The target is a 25S rRNA (uridine-N(3))-methyltransferase BMT5-like domain-containing protein from Phaseoleae.

Target sequence: MGEKRITLYRSSDEILLVGEGDFSFSLCLARAFGTAKNMVATSLDSRASLRNKYGSALGNLTELEALGCTIVHRVDVHTMLERPHLIDRHFDYIIFNFPHAGFIARESDDYQIQLHKDLVSGFLYNAKYMLNKGGEIHITHKTTHPFSKWNIKKLAKRQG

Starting minibinder: MYVAETENFILIIRSRDDTTYDPEERLLAFAFAMLAILFSGRGDDDDDDDIEEVLELIREALR

The two are predicted to dock like this:
């Protein structure tokens, strides 16, 4: 029963994946590990909404569940600490790849950018209380226009 | 706080404790995450450029 590893992530780590789209990254980790029993993967979207938004999501979710992943739908970063599968849980890694608040306006619109910034700030605020000792929060983001306008380094600094 | 940045992408890591990071290992985790996303849900014309961006990220980490 050897531990499996992909880069720094290990199958024995408790891992929370926040704001997954089609759940492809979660599935990639789970396949590399051969198990997802220590993984919790979340989305703001309902399962029905995912079917409409992503052609591959339901298949990915089926395989993730078969590998033992806990899937939690309709998770809002601002209230995620209170969710039944997340309350009193702590993680070694909390991963939010390419945060996106959903569209109200165009990506370059100041109001839309503020919605994205609020999402990232809320995520960082809550996720810090969900880490095990030595745990880390990982965020990936684009730096091209207009994503550079999010000033995401500054947001992360303020929450620390 | 650890930050790795390329032309098009950024990784931010916030640690709970004041721990020393291995920046090369973190950069490789970032490159892996991007490859996984690019190959699992996409099949458009820009994938080659995104793949090259990730390969450059790996080269930088190994310098």
């Amino acid at each position: 029963m050897g531990e499996k590893r992909i880069t720094l992530y290990r199958s024995s780590d408790e891992i929370l994946l926040v704001g997954e789209g089609d759940f492809s990254f979660s599935l990639c980790l789970a396949r590399a590990f051969g198990t997802a029993k220590n993984m919790v993967a979340t989305s703001l979207d309902s399962r029905a909404s995912l079917r409409n938004k992503y052609g591959s999501a339901l298949g990915n979710l089926t395989e993730l569940e078969a590998l033992g992943c806990t899937i939690v739908h309709r998770v809002d970063v601002h209230t995620m600490l209170e969710r039944p599968h997340l309350i009193d849980r702590h993680f070694d890694y909390i991963i939010f790849n390419f945060p996106h608040a959903g569209f109200i306006a165009r990506e370059s619109d100041d109001y839309q950018i503020q919605l994205h910034k609020d999402l990232v700030s809320g995520f960082l605020y809550n996720a810090k209380y969900m880490l095990n000792k030595g745990g880390e929060i990982h965020i990936t983001h684009k730096t091209t226009h207009p994503f550079s306008k999010w000033n995401i380094k500054k947001l992360a600094k303020r929450q620390g | 706080m650890y930050v790795a940045e390329t032309e098009n992408f950024i990784l931010i890591i916030r640690s709970r404790d004041d721990t020393t990071y291995d920046p090369e290992e973190r950069l490789l985790a970032f490159a892996f995450a991007m490859l996984a996303i690019l190959f699992s849900g996409r099949g458009d014309d820009d994938d080659d450029d995104d793949i090259e961006e990730v390969l450059e990220l790996i080269r930088e980490a190994l310098r």

All structures and binding outcomes here are computed predictions, not experimental measurements.

## Variant 1: positions 11 and 37

The binder gets alanine in place of Leu11, which grazes target Ile139 and Thr140, and leucine in place of Ile37, which rests on target Asn97 and Phe98. Predicted binding is about the same as for the starting design, which remains the current lead. Both new residues keep the old contacts, suggesting that position 11 needs little bulk.

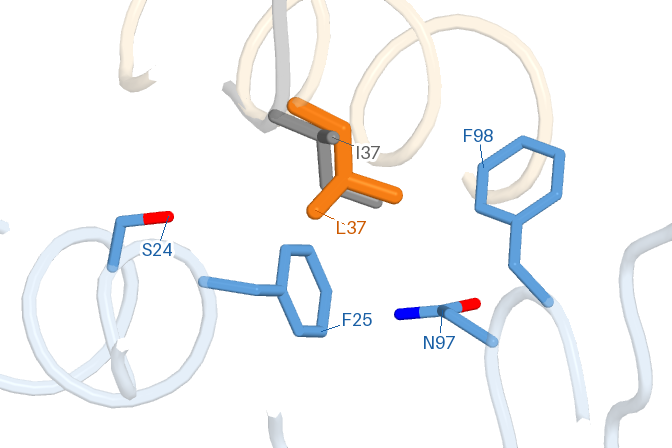
Leucine in place of Ile37 near target Asn97 and Phe98, with the old side chain gray, the new one orange and target residues blue. Throughout, dashed lines are the polar contacts of just the one model drawn; the text counts only contacts that most of the models share.

## Variant 2: positions 14, 16, 33 and 37

Leucine goes in place of Arg14, glutamine in place of Arg16, phenylalanine in place of Ala33 and tyrosine in place of Ile37. The arginines hydrogen-bond to the target backbone, Arg14 at Ile137, Ala156 and Gln159, and Arg16 at Leu131 and Gly135. Ala33 touches target Phe25.

Given these edits, the variant is expected to roughly equal the current lead, and is set aside. Of those bonds, only the one to Ile137 survives, while Phe33 newly reaches target Tyr9, Ile95 and Thr140. Added packing may offset the lost bonds.

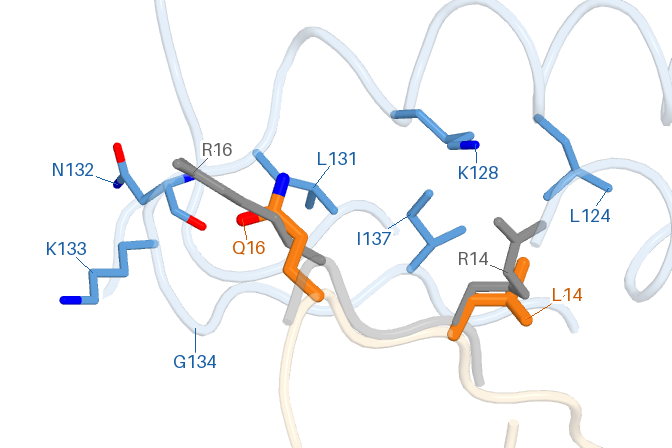
Leucine in place of Arg14 and glutamine in place of Arg16, with target Leu131, Lys133 and Ile137.

## Variant 3: positions 34 and 46

Next come valine in place of Met34, which brushes target Phe98, and arginine in place of Asp46, a loop residue with no stable target contact. Carrying both, the binder is predicted to attach more firmly, and it becomes the current lead. Neither new residue steadily touches the target, so the contacts leave the gain unexplained.

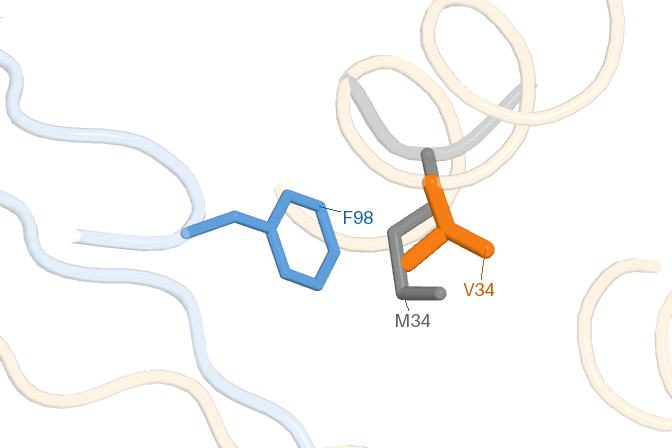
Valine in place of Met34, with target Phe98.

## Variant 4: positions 25 and 28

This variant has aspartate in place of Glu25, which forms a salt bridge with target Arg5, and threonine in place of Leu28, which lies against target Thr7. The model has it binding more loosely than the current lead. Thr28 keeps its contact, but the salt bridge disappears, plausibly because aspartate is too short.

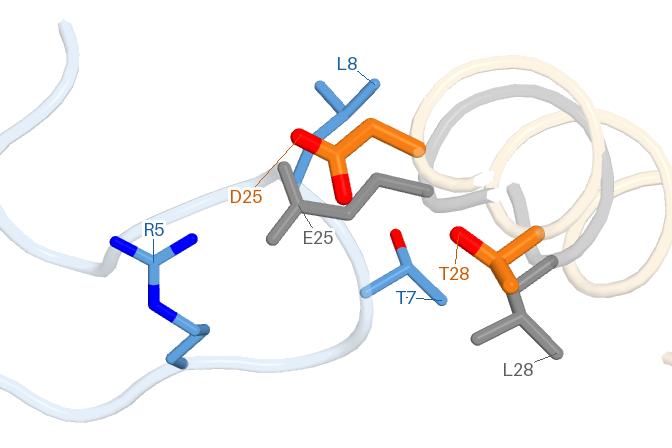
Aspartate in place of Glu25 and threonine in place of Leu28, with target Arg5, Thr7 and Leu8.

## Variant 5: positions 12 and 29

The edits are alanine in place of Ile12 and leucine in place of Ala29. Ile12 pairs backbones with target Ile139 and packs against target Ile152, Lys153 and Ala156, while Ala29 sits against target Leu8 and Tyr9.

The variant is expected to fall far short of the current lead. The model cannot place it reliably, so there are no new contacts to read. Lost hydrophobic packing at 12, crowding at 29 or both could be responsible.

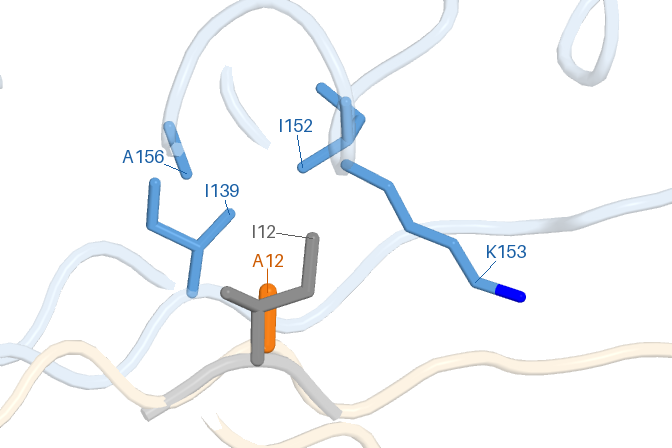
Alanine in place of Ile12, with target Ile139, Ile152, Lys153 and Ala156.

## Variant 6: positions 9 and 30

Isoleucine goes in place of Phe9, which contacts target Phe98 and Lys142, and methionine in place of Phe30, which contacts target Thr140. With these, predicted attachment is less firm. Ile9 loses Lys142 and Met30 has no lasting contact, so either ring may be missed.

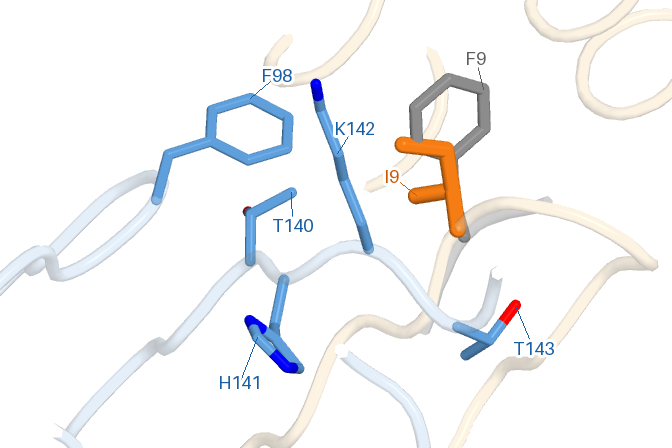
Isoleucine in place of Phe9, with target Phe98, Lys142 and Thr143.

## Variant 7: position 8

The single edit is serine in place of Asn8, a loop residue that hydrogen-bonds with target Thr143 and leans on Thr144. The binder is predicted to bind more tightly, making it the current lead. Ser8 keeps the hydrogen bonds and gives up Thr144. The contacts show no gain, though a smaller side chain might suit the loop better.

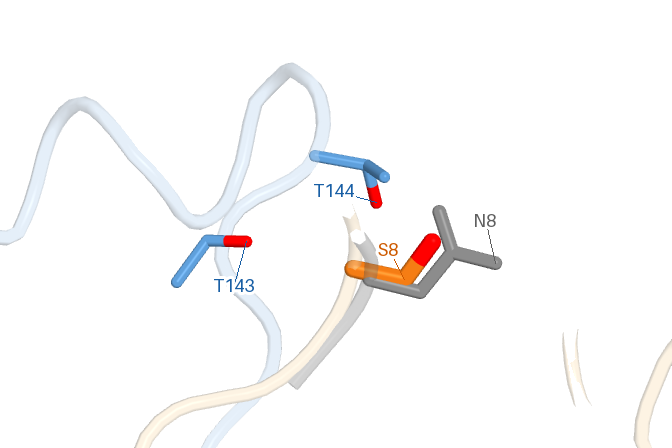
Serine in place of Asn8, with target Thr143 and Thr144.

## Variant 8: positions 11, 25, 26 and 28

Here we have phenylalanine in place of Leu11, lysine in place of Glu25, leucine in place of Arg26 and methionine in place of Leu28. Glu25 and Arg26 form salt bridges with target Arg5 and Glu136 respectively, Leu11 skims the target strand, and Leu28 touches target Thr7.

The variant is expected to fall well below the current lead. Phe11 and Met28 add packing and Lys25 pairs with target Glu136, but both original salt bridges vanish. The new contacts apparently cannot compensate.

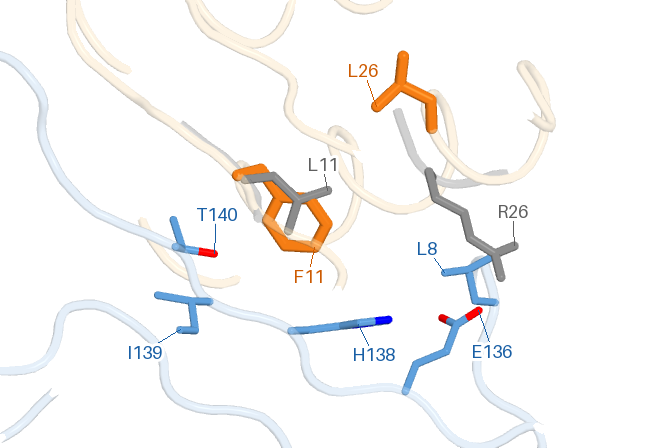
Phenylalanine in place of Leu11 and leucine in place of Arg26, with target Leu8, Glu136 and His138.

## Variant 9: positions 8 and 9

Threonine goes in place of both Ser8, which bonds to target Thr143, and Phe9, which lies against target Phe98 and Lys142. Carrying the pair, the binder should attach much less firmly, according to the model. Thr8 picks up target Thr144, while Thr9 loses Lys142 just as isoleucine did. The missing ring is a likely but unproven cause.

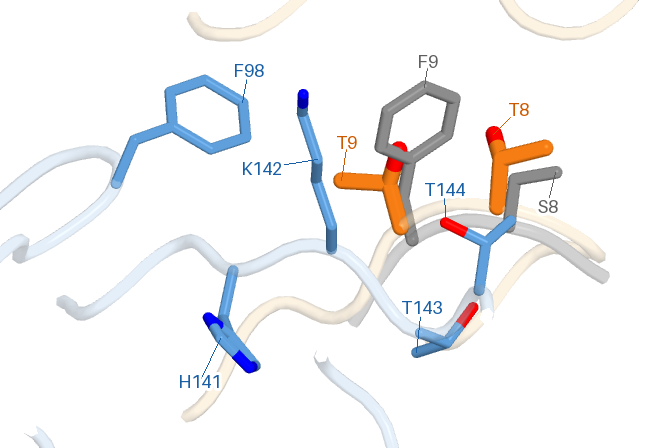
Threonine in place of Ser8 and Phe9, with target Phe98, Lys142, Thr143 and Thr144.

## Variant 10: position 30

This one has only valine in place of Phe30, which in the current lead just grazes target Thr140. Predicted binding is far looser. Val30 makes no steady contact, and elsewhere binder Glu25 loses its salt bridge with target Arg5. Such a large effect suggests that the ring helps position the binder's helix.

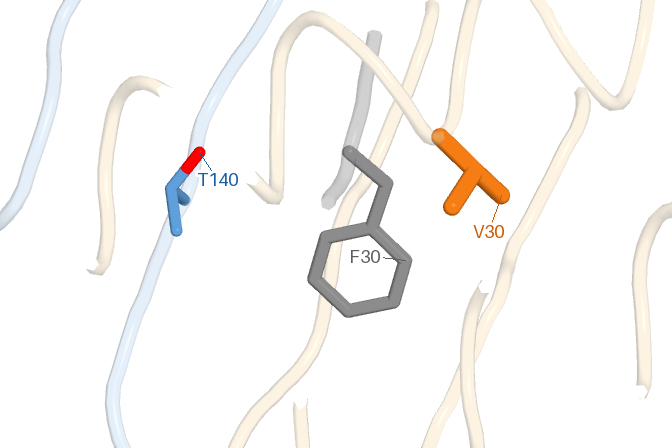
Valine in place of Phe30, with target Thr140.

## Variant 11: positions 6 and 37

Serine goes in place of Thr6, which lightly touches target Thr143, and leucine in place of Ile37, which meets target Asn97 and Phe98. The variant is expected to trail the current lead. Leu37 loses Asn97, and binder Glu25 slips off target Leu8. Since leucine was tolerated in variant 1, the cause is unclear.

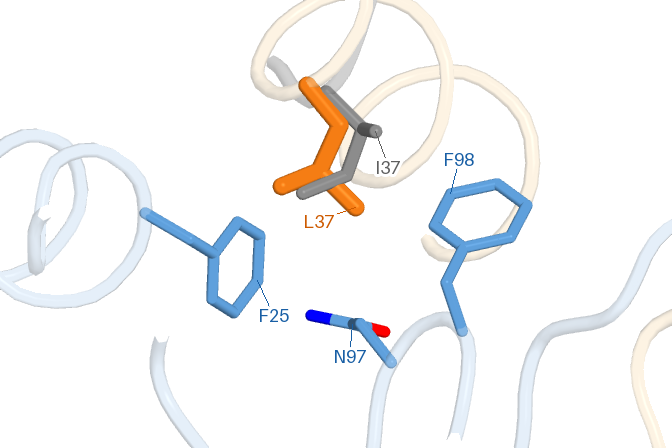
Leucine in place of Ile37, with target Phe25, Asn97 and Phe98.

## Variant 12: position 26

Now leucine in place of Arg26 is tried alone. The arginine packs against target Leu8 and pairs with target Glu136. With this edit, predicted attachment is much less firm. Leu26 hardly reaches Leu8 and cannot form a salt bridge. Binder Tyr21 gains contacts with both target residues, but seems a poor substitute for a long, positive side chain.

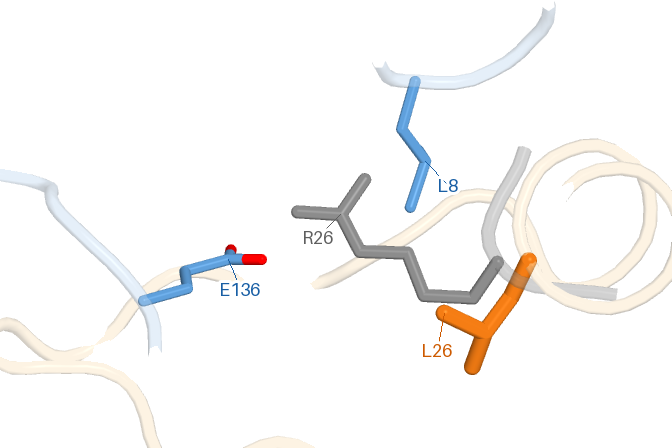
Leucine in place of Arg26, with target Leu8 and Glu136.

## Variant 13: positions 7, 9, 34 and 37

The edits are proline in place of Glu7, tyrosine in place of Phe9, leucine in place of Val34 and serine in place of Ile37. Glu7 bonds through its backbone to target Thr143. The other three border target Phe98, with Phe9 also on Lys142 and Ile37 on Asn97.

The model predicts tighter binding, and all four edits carry into the current lead. Tyr9 preserves the ring's contacts, Pro7 keeps the hydrogen bond, and Ser37 drops Asn97. Proline may stiffen the loop, but the contacts do not explain the gain and no edit can be singled out.

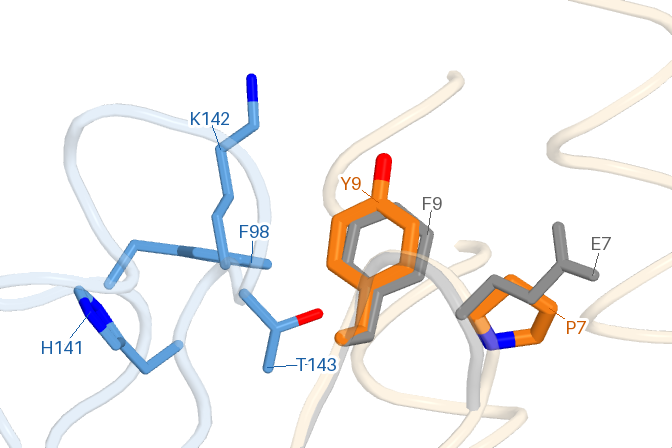
Tyrosine in place of Phe9 and proline in place of Glu7, with target Phe98, Lys142 and Thr143.

## Variant 14: position 15

Proline goes in place of Ser15, which brushes target Gly135 and Glu136. The variant is expected to roughly match the current lead, which stays. The light contacts persist, so the serine hydroxyl probably contributes little.

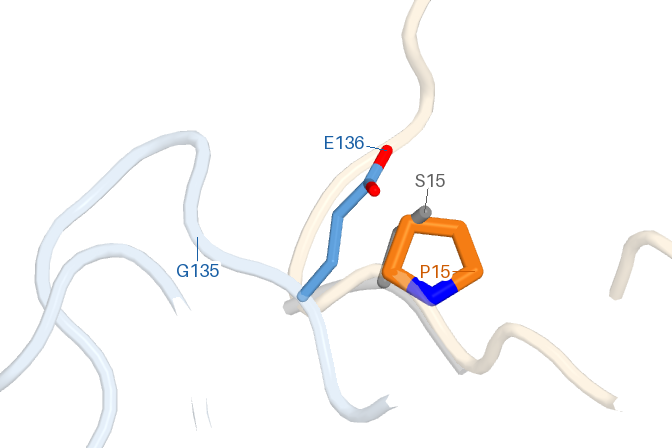
Proline in place of Ser15, with target Gly135 and Glu136.

## Variant 15: positions 1, 9, 14 and 32

This variant has tyrosine in place of Met1, histidine in place of Tyr9, leucine in place of Arg14 and isoleucine in place of Phe32. On the target, Met1 touches Ala156 and Lys157, Tyr9 touches Phe98 and Lys142, Arg14 bonds to Ile137, Ala156 and Gln159, and Phe32 covers Ile6, Thr7, Tyr9, Phe25, Cys28 and Leu29.

Carrying these, the binder is predicted to hold far less firmly. His9 keeps its contacts, Tyr1 loses Ala156, and Leu14 trades hydrogen bonds for packing, as in variant 2. Ile32 loses target Tyr9, Cys28 and Leu29, making an underfilled hydrophobic patch the main suspect.

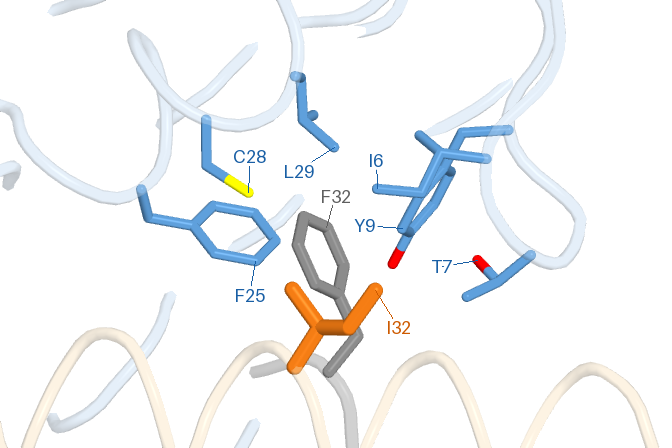
Isoleucine in place of Phe32, with target Ile6, Tyr9, Phe25, Cys28 and Leu29.

## Variant 16: positions 14 and 15

Methionine goes in place of Arg14, with its bonds to the target backbone, and proline in place of the lightly engaged Ser15. Computed binding is much like the current lead's, so neither edit is kept. Met14 still pairs backbones with target Ile137 and packs against Leu124 and Ala156, which may make up for arginine's side-chain bonds.

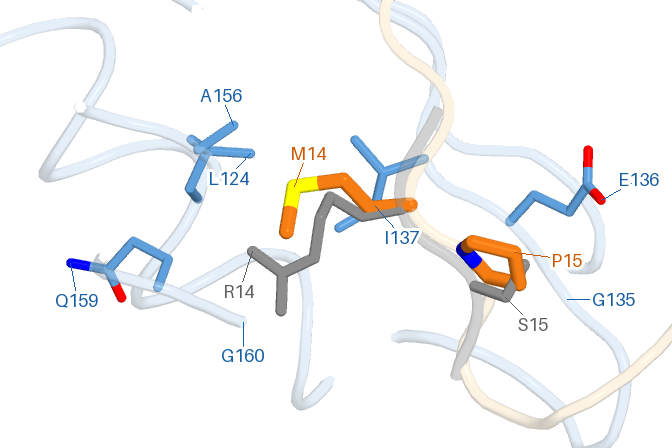
Methionine in place of Arg14 and proline in place of Ser15, with target Leu124, Ile137 and Ala156.

## Variant 17: position 30

Valine in place of Phe30 returns, now in a lead where the ring packs against target Thr140. The variant is expected to fall far short of the current lead. Val30 only skims its target neighbors, and binder Phe32 loses target Thr7. The repeated result suggests that valine is too small here.

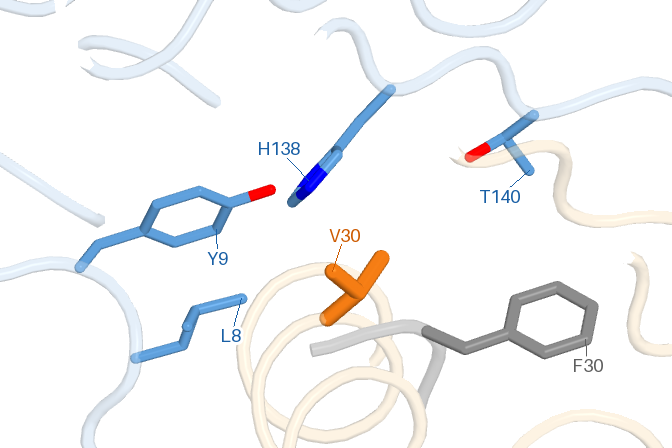
Valine in place of Phe30, with target Leu8, Tyr9, His138 and Thr140.

## Variant 18: positions 13, 15, 16 and 29

The binder gets phenylalanine in place of Ile13, lysine in place of Ser15, tyrosine in place of Arg16 and phenylalanine in place of Ala29. On the target, Ile13 contacts Glu136 and His138, Ser15 grazes Gly135 and Glu136, Arg16 bonds to Leu131 and Gly135, and Ala29 touches Tyr9.

Predicted attachment is much less firm. Lys15 gains a salt bridge with target Glu136, but Phe13 loses that residue and Tyr16 lacks arginine's hydrogen bonds. Phe29 touches more of the target while binder Leu28 and Phe32 lose contacts, hinting that it pushes the helix away.

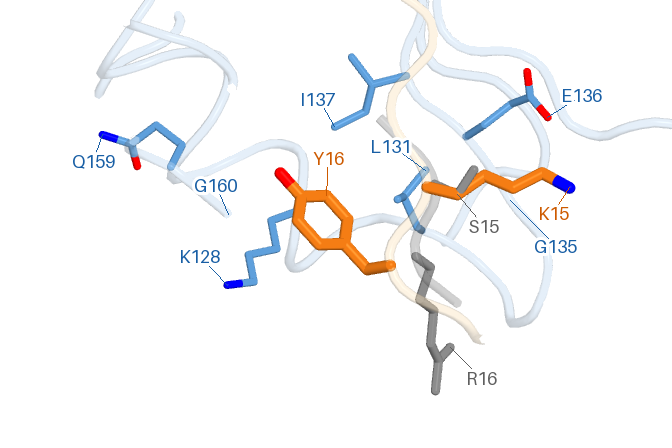
Tyrosine in place of Arg16 and lysine in place of Ser15, with target Lys128, Leu131 and Glu136.

## What the predictions favor

Variant 13 is the best design overall, with a confidently modelled interface and far better predicted binding than the start. It carries Pro7, Ser8, Tyr9, Leu34, Ser37 and Arg46.

Final sequence: MYVAETPSYILIIRSRDDTTYDPEERLLAFAFALLASLFSGRGDDRDDDDIEEVLELIREALR

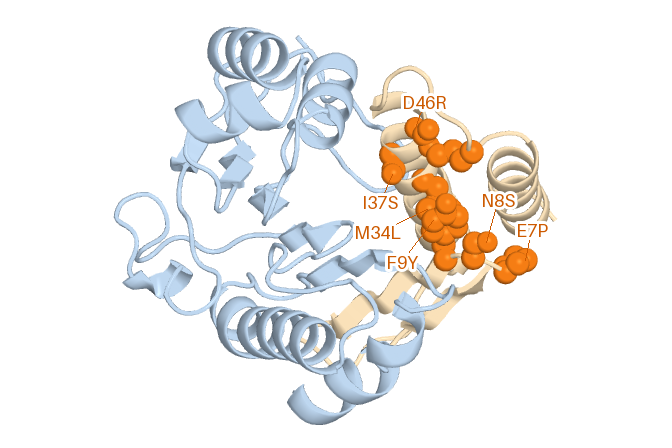
The final complex, with the target pale blue, the binder pale orange and side chains that differ from the start as orange spheres.

The predictions favor a binder strand that pairs with target Ile137, Ile139 and His141 through binder positions 14, 12 and 10, with hydrophobic Ile10 and Ile12 against target Ile152 and Lys153. Near target Thr143 they prefer serine to asparagine at binder position 8, and phenylalanine or tyrosine at 9 to span target Phe98 and Lys142.

On the binder helix, the clearest preferences, each tested alone, are Arg26 opposite target Glu136 and Phe30 beside target Thr140. Combined edits also point to Glu25 for target Arg5, a large aromatic at 32 for the patch around target Phe25, and a small residue at 29. Binder positions 14, 15 and 37 appear more forgiving.

The modelled results argue against shrinking the aromatics or Ile12, breaking the helix's salt bridges, or adding bulk at 29 simply to make more contacts.